The target was a metalloregulator ArsR/SmtB family transcription factor from Gammaproteobacteria, with the sequence: MFDPILLYKALSEQTRLKSLLLMQKQGELCVCDLMEALNLSQPKVSRHLAELRKHGLVLDERRGKWVYYRINPALPAWVKQVLEITLDHNWSLVEHELQIIKGKSCSNEVNK

The starting design was a minibinder of 75 residues: QNYLPLSIEKVPFSEIRAKVVELLGDEFAEELVDIILSKVLAGEDFEREAKMSNGLVNMFLVEDGEFYASTYEEN

Structure prediction before any mutation:
Amino acid sequence: MFDPILLYKALSEQTRLKSLLLMQKQGELCVCDLMEALNLSQPKVSRHLAELRKHGLVLDERRGKWVYYRINPALPAWVKQVLEITLDHNWSLVEHELQIIKGKSCSNEVNK
Amino acid sequence: QNYLPLSIEKVPFSEIRAKVVELLGDEFAEELVDIILSKVLAGEDFEREAKMSNGLVNMFLVEDGEFYASTYEEN
Repeated sequence: MFDPILLYKALSEQTRLKSLLLMQKQGELCVCDLMEALNLSQPKVSRHLAELRKHGLVLDERRGKWVYYRINPALPAWVKQVLEITLDHNWSLVEHELQIIKGKSCSNEVNK
Repeated sequence: QNYLPLSIEKVPFSEIRAKVVELLGDEFAEELVDIILSKVLAGEDFEREAKMSNGLVNMFLVEDGEFYASTYEEN
């Protein structure tokens, strides 16, 4: 069970919303991808990712000197559908950021 | 610059001085603590990086009226 109030509180902040939508499209992203795409310092990105991780919305994985984030695959289907529908109908929120990520090689594969 | 994240903590106002002293030591913390406290009270954003001689990087963030201390491994 996932608390919908918790979900919508997490989504009501621009950095967290954009980060989730970018992960939804790309599959997984490293902190450097998010820093560059969102034009934010590492502690700013990190505090929001920590909030998402604390509530079980994302998982992290350390691979060498990089930490990668992905949407938690154990989330209920309705939560994944909220993210999917949000991205599908609001592409313009992250269209520019997606182009920045595709132009770089520090993240996972851009065709995910 | 992308550092390896080791920890990040939201630090209550009453604990800010102790946390900054813990991370930087008394001598280097004094001026920074005063700045951080004034920024939190004023509701102003603030960010400072402190590279340590032991290969750690401490980053201090005031955003949305809250203080965060984070530690990273350089390179």

All structures and binding outcomes described here were computed, and experiments might show otherwise.

The first mutant, E47D, seemed to diminish predicted affinity severely. In the starting design, E47 on the binder's second strand formed a hydrogen bond with target S41 and rested against target P43. With aspartate there, the binder could not be placed reliably on the target. Aspartate keeps the negative charge but is one methylene shorter, which suggested that reach mattered at this position. The starting design remained the running best.

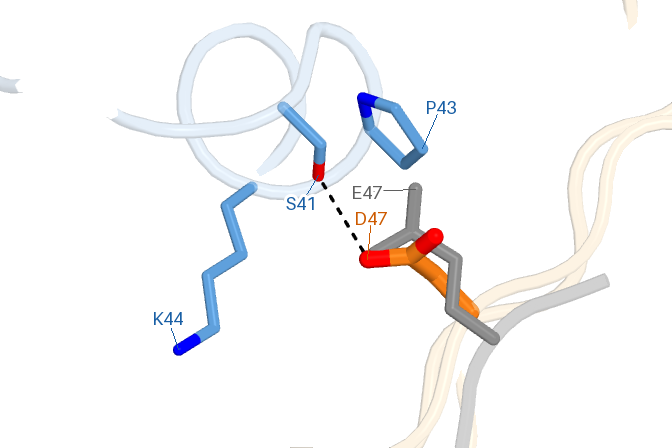
E47D beside target S41, P43 and K44, with the old side chain in gray, the new one in orange and the target residues in blue. Throughout, dashed lines are the polar contacts of just the one model drawn; a bond that most other predictions lack is treated as absent in the text.

Upon the swap P5I, the complex was predicted to form more readily, and this mutant became the running best. P5, on the binder's first strand, had lain against target V67, whereas isoleucine only grazed V67 and target S46. Nearby, binder N2 gained a contact with target M35. Since the new side chain made so little contact, the benefit may have come from lifting proline's constraint on the backbone and letting the N-terminal segment settle differently.

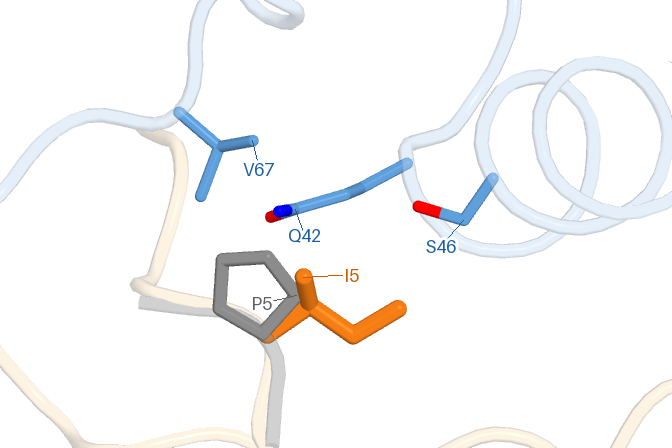
P5I with target Q42, S46 and V67.

If Y68F was added, binding was expected to be better, and this swap was also carried forward. The tyrosine, on the binder's fourth strand, had both hydrogen-bonded to target R47 and packed against it. Phenylalanine gave up the bond and kept the packing. The ring thus appeared to be the useful part, perhaps because the hydroxyl's bond did not repay the cost of removing it from water.

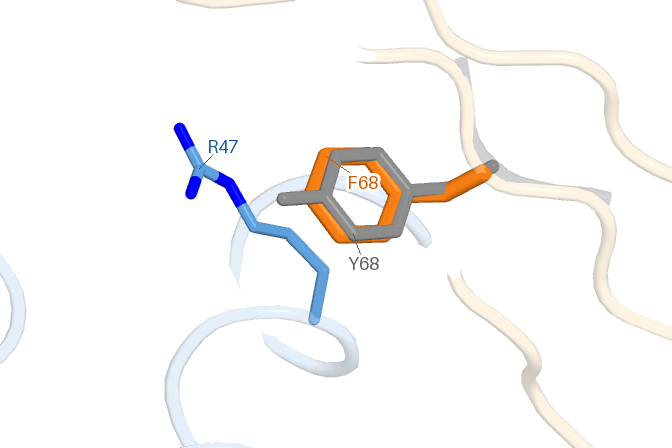
Y68F next to target R47.

In comparison to the running best, now P5I+Y68F, the binder carrying D45E showed essentially no change in predicted affinity. D45, in a binder loop, only brushed target K44, and the longer glutamate reached it to form a salt bridge. An ion pair between flexible side chains often yields little once hydration and lost mobility are paid for, which may have been the case here. The swap was not kept.

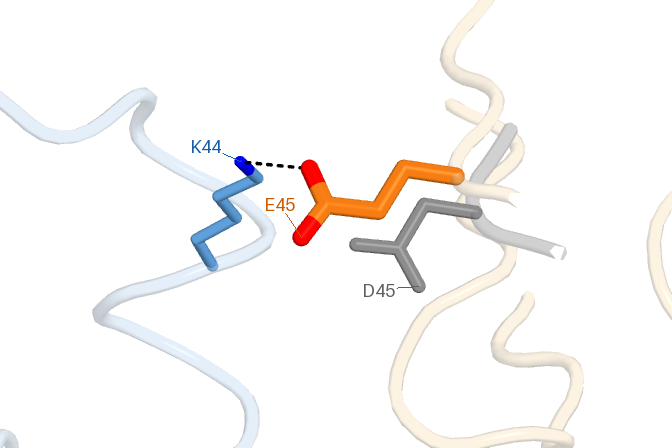
D45E next to target K44.

E63R likely made the binder far looser than the running best, according to the prediction, and was discarded. E63, on the binder's third strand, had leaned on target K44 and formed a salt bridge with target R47. The arginine mutant had no dependable bound arrangement. Reversing the charge removed a partner for these basic residues and presumably introduced repulsion in its place.

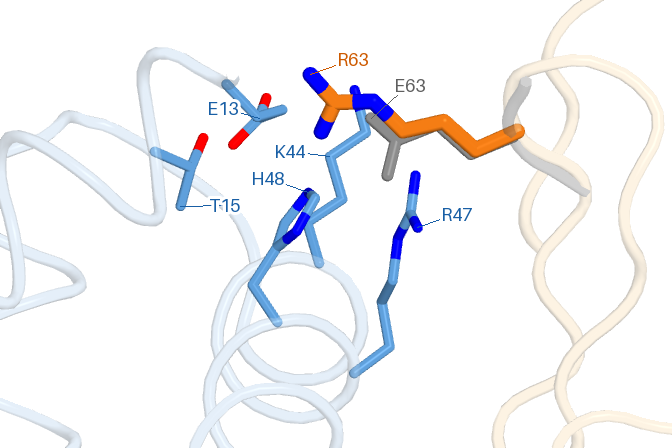
E63R overlaid on the earlier design's pose, with target E13, T15, K44, R47 and H48.

The computed binding call for E47N was a large loss, so the running best stood. Where the binder's glutamate had engaged target S41 and P43, no contacts could be assigned to asparagine, because the position of the whole binder became uncertain. Asparagine can form hydrogen bonds, but it is neutral and as short as aspartate. Polarity alone was apparently insufficient.

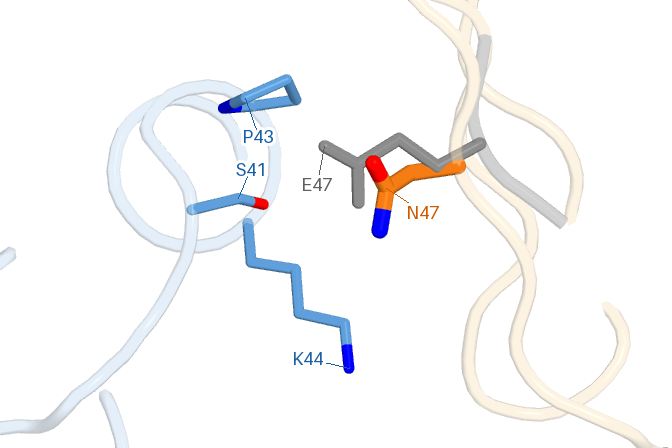
E47N with target S41, P43 and K44.

D64T seemed to diminish modelled affinity sharply and was set aside. D64, in the binder loop following the third strand, had joined E63 in pairing with target R47. With threonine, no convincing complex emerged. A hydroxyl is a poor substitute for a carboxylate opposite arginine, so the missing salt bridge was a plausible cause, although the branched side chain could also have disturbed the loop.

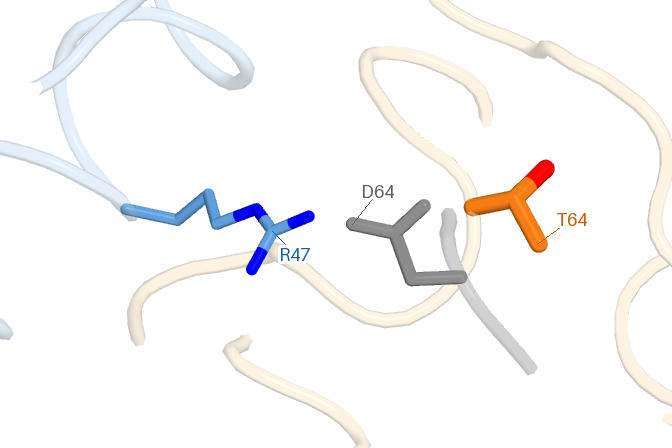
D64T overlaid on the earlier design's pose, with target R47.

Upon E63Y, the complex was predicted to form much less readily, and glutamate was retained. Tyrosine could in principle have taken over the packing against target K44, but it could not replace the salt bridge to target R47, and the mutant found no well-defined placement. That a neutral ring fared badly, as arginine had, suggested a need for the acid itself, though both replacements also added bulk.

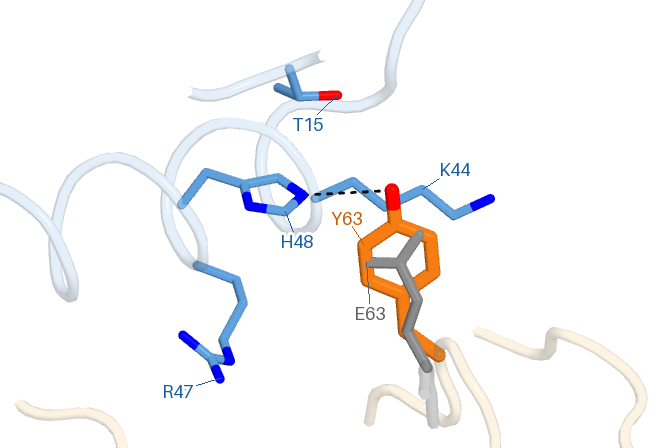
E63Y among target T15, K44, R47 and H48.

If D64K was made, binding was expected to be far poorer, and the running best was again unchanged. The swap put a positive charge where the binder's aspartate had paired with target R47, and the binding mode could no longer be established. Repulsion may have contributed, but since neutral threonine had also been very costly, loss of the aspartate was the simplest explanation for both mutants.

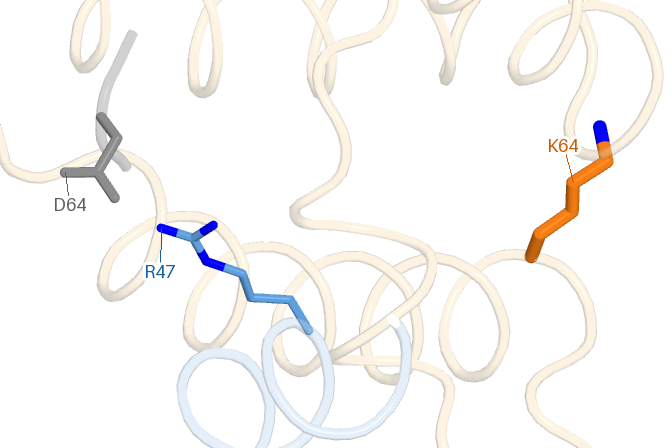
D64K superimposed on the earlier design's pose, beside target R47.

In comparison to the running best, the binder carrying E47R showed a large loss of predicted affinity and was not taken further. No trustworthy arrangement replaced the one in which glutamate met target S41 and P43. Arginine had ample length, but would have brought a positive charge near target K44. Taken with the aspartate and asparagine mutants, this implied that binder position 47 needed glutamate's particular combination of reach and charge.

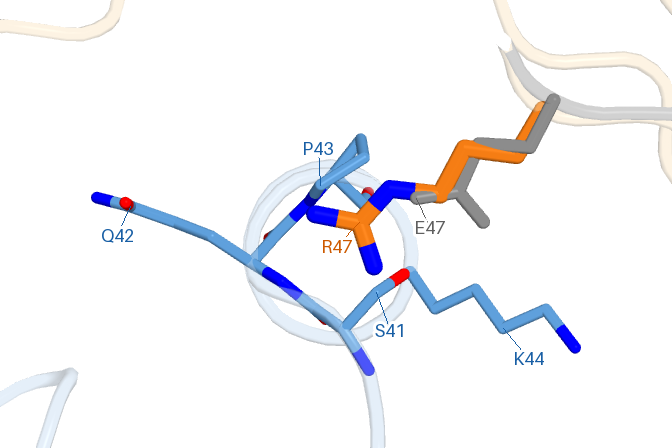
E47R superimposed on the earlier design's pose, with target S41, Q42, P43 and K44.

Y72Q was predicted to make the binder much looser and was rejected. Y72, on the binder's fourth strand, had laid its ring against target Q42. Glutamine made only glancing contact there, and binder E47 lost its packing on target P43. On this evidence alone, a flexible amide looked like a poor replacement for a broad aromatic surface.

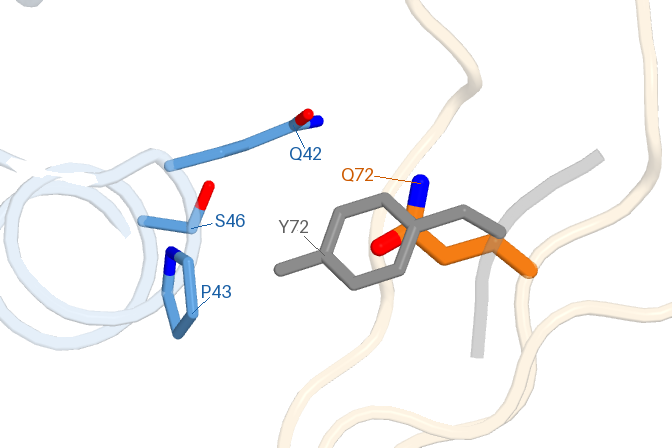
Y72Q with target Q42, P43 and S46.

The computed binding call for Y72A was little or no change, and tyrosine stayed in the running best. Alanine had no persistent contact with the target, binder E47 again came away from target P43, and a salt bridge between binder E73 and target R62 was lost. In exchange, binder I5 met target Q42 and binder D45 paired with target K44, which may have compensated. The ring was therefore dispensable, and neither its removal nor the lost P43 contact sufficed to explain Y72Q. Why glutamine cost so much remained unclear.

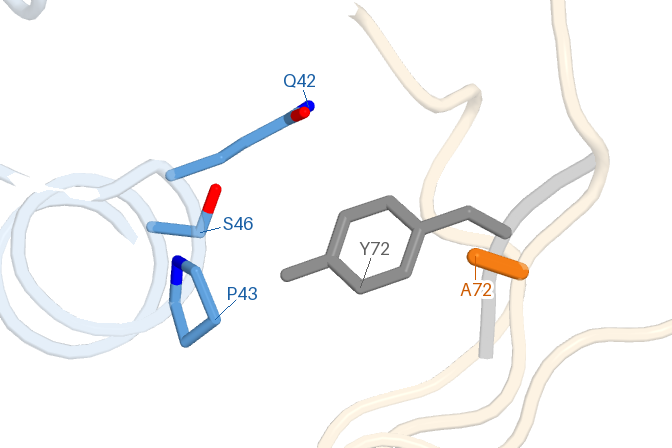
Y72A with target Q42, P43 and S46.

N2V seemed to enhance predicted affinity, and it joined P5I+Y68F in the running best. Immediately before the swap, N2 in the binder's N-terminal loop lay against target C32 and W66. Valine preserved these contacts and added target M35, which asparagine had reached in the P5I mutant but had not held consistently. Cysteine, methionine and tryptophan make a largely nonpolar patch, which probably suited a compact hydrophobic side chain better than an amide.

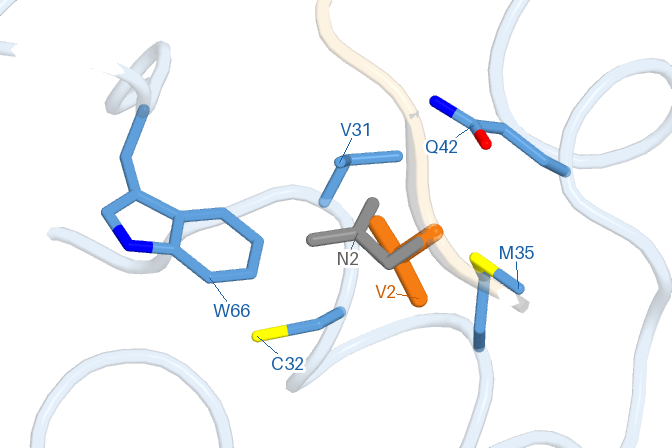
N2V among target V31, C32, M35, Q42 and W66.

Upon S70G, the modelled complex formed less readily than with the new running best, so serine was kept. S70, on the binder's fourth strand, only skimmed target P43, and glycine made no lasting contact. So light a touch hardly accounted for the result. Glycine is generally unfavorable in β-strands, and it may have loosened the sheet that presented the neighboring interface residues.

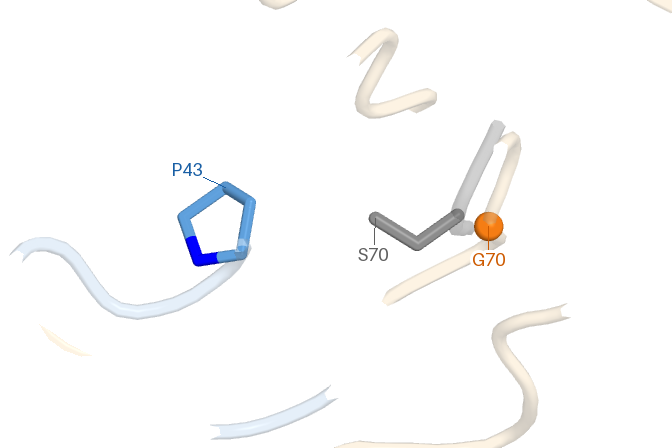
S70G next to target P43.

If M59Y was made, binding was predicted to be much poorer, and the swap was dropped. M59, on the binder's third strand, sat against target P43, as did the tyrosine that replaced it. Binder E63 gained packing on target R47, but binder E47 lost its contact with P43 and binder E73 its bridge to target R62. Both losses had been tolerated in Y72A, so they were an incomplete explanation. The larger, rigid ring may have fitted poorly in the space around P43.

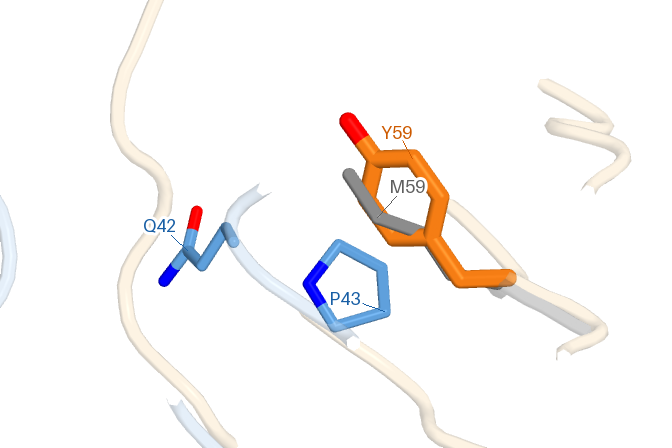
M59Y with target Q42 and P43.

In comparison to the running best, the binder carrying M59I showed a steep loss of computed affinity, and methionine was retained. Isoleucine still touched target P43, but the binder shifted on the target and its D64 lost the salt bridge to target R47. Hydrophobicity and similar size were evidently not enough. Both swaps at this position were consistent with a need for a flexible, unbranched chain that could accommodate P43 without displacing other contacts.

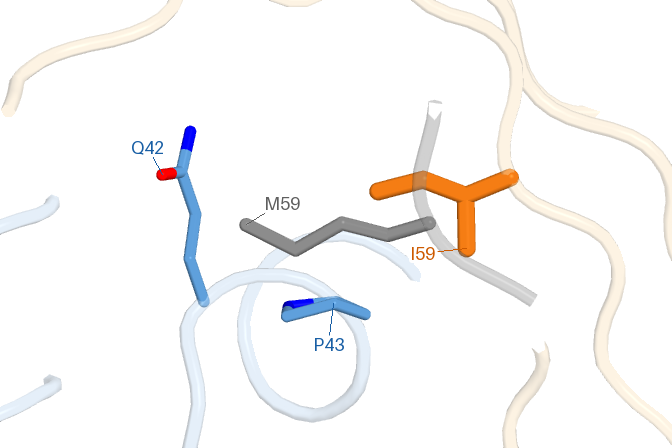
M59I with target Q42 and P43.

L4W likely made the binder looser, as modelled, and was not adopted. L4, on the binder's first strand, had rested on target R62. Tryptophan lay against target G64 and K65 instead, and the bridge from binder E73 to R62 disappeared, while binder E63 gained packing on target R47. The bulky indole appeared to trade the hold on R62 for less useful contacts.

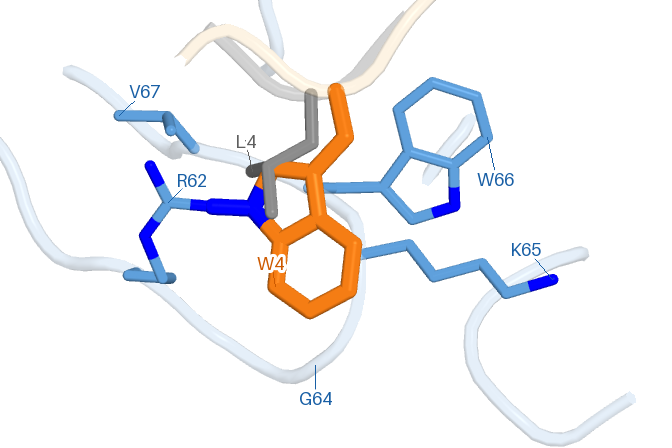
L4W with target R62, G64, K65, W66 and V67.

The best design overall was N2V+P5I+Y68F, which had a confidently modelled interface and was predicted to bind far better than the starting design. Its sequence was: QVYLILSIEKVPFSEIRAKVVELLGDEFAEELVDIILSKVLAGEDFEREAKMSNGLVNMFLVEDGEFFASTYEEN

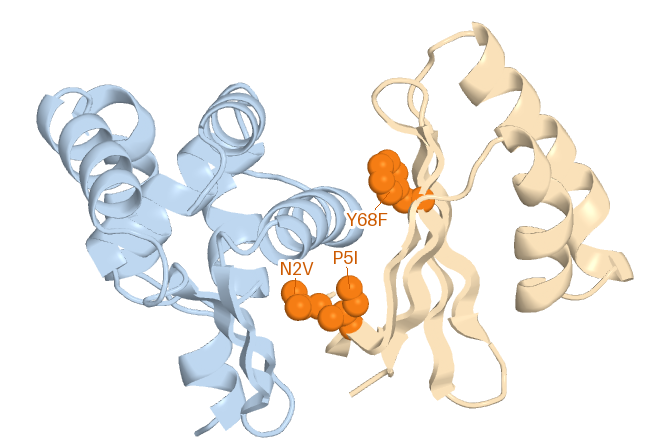
The whole final complex, with the target in pale blue, the binder in pale orange and the side chains changed by N2V+P5I+Y68F as orange spheres.

Taken together, the predictions favored a binder that met the target's helical stretch from Q42 to R47 with precisely placed acids and close packing. Binder E63 and D64 paired with target R47, while binder E47 reached target S41 and P43. Every replacement tried at these positions was heavily penalized, whether it removed the charge, reversed it or, at position 47, merely shortened the side chain. An added salt bridge from position 45 to target K44 brought no clear benefit. Beside the acids, the predictions preferred flexible methionine at position 59 against target P43, and phenylalanine over tyrosine at position 68 against target R47. Binder I8 and L61 also lined this helix, and the backbone of binder Y3 hydrogen-bonded to target Q42, but these positions were not varied.

Toward the binder's N-terminus, the predictions favored a small hydrophobic residue at position 2 for target C32, M35 and W66, leucine at position 4 against target R62, and isoleucine over proline at position 5. Position 72 accepted tyrosine or alanine. Besides changes to the three key acids, the choices they disfavored were a ring or a β-branched side chain at position 59, tryptophan at position 4, glycine at position 70 and glutamine at position 72.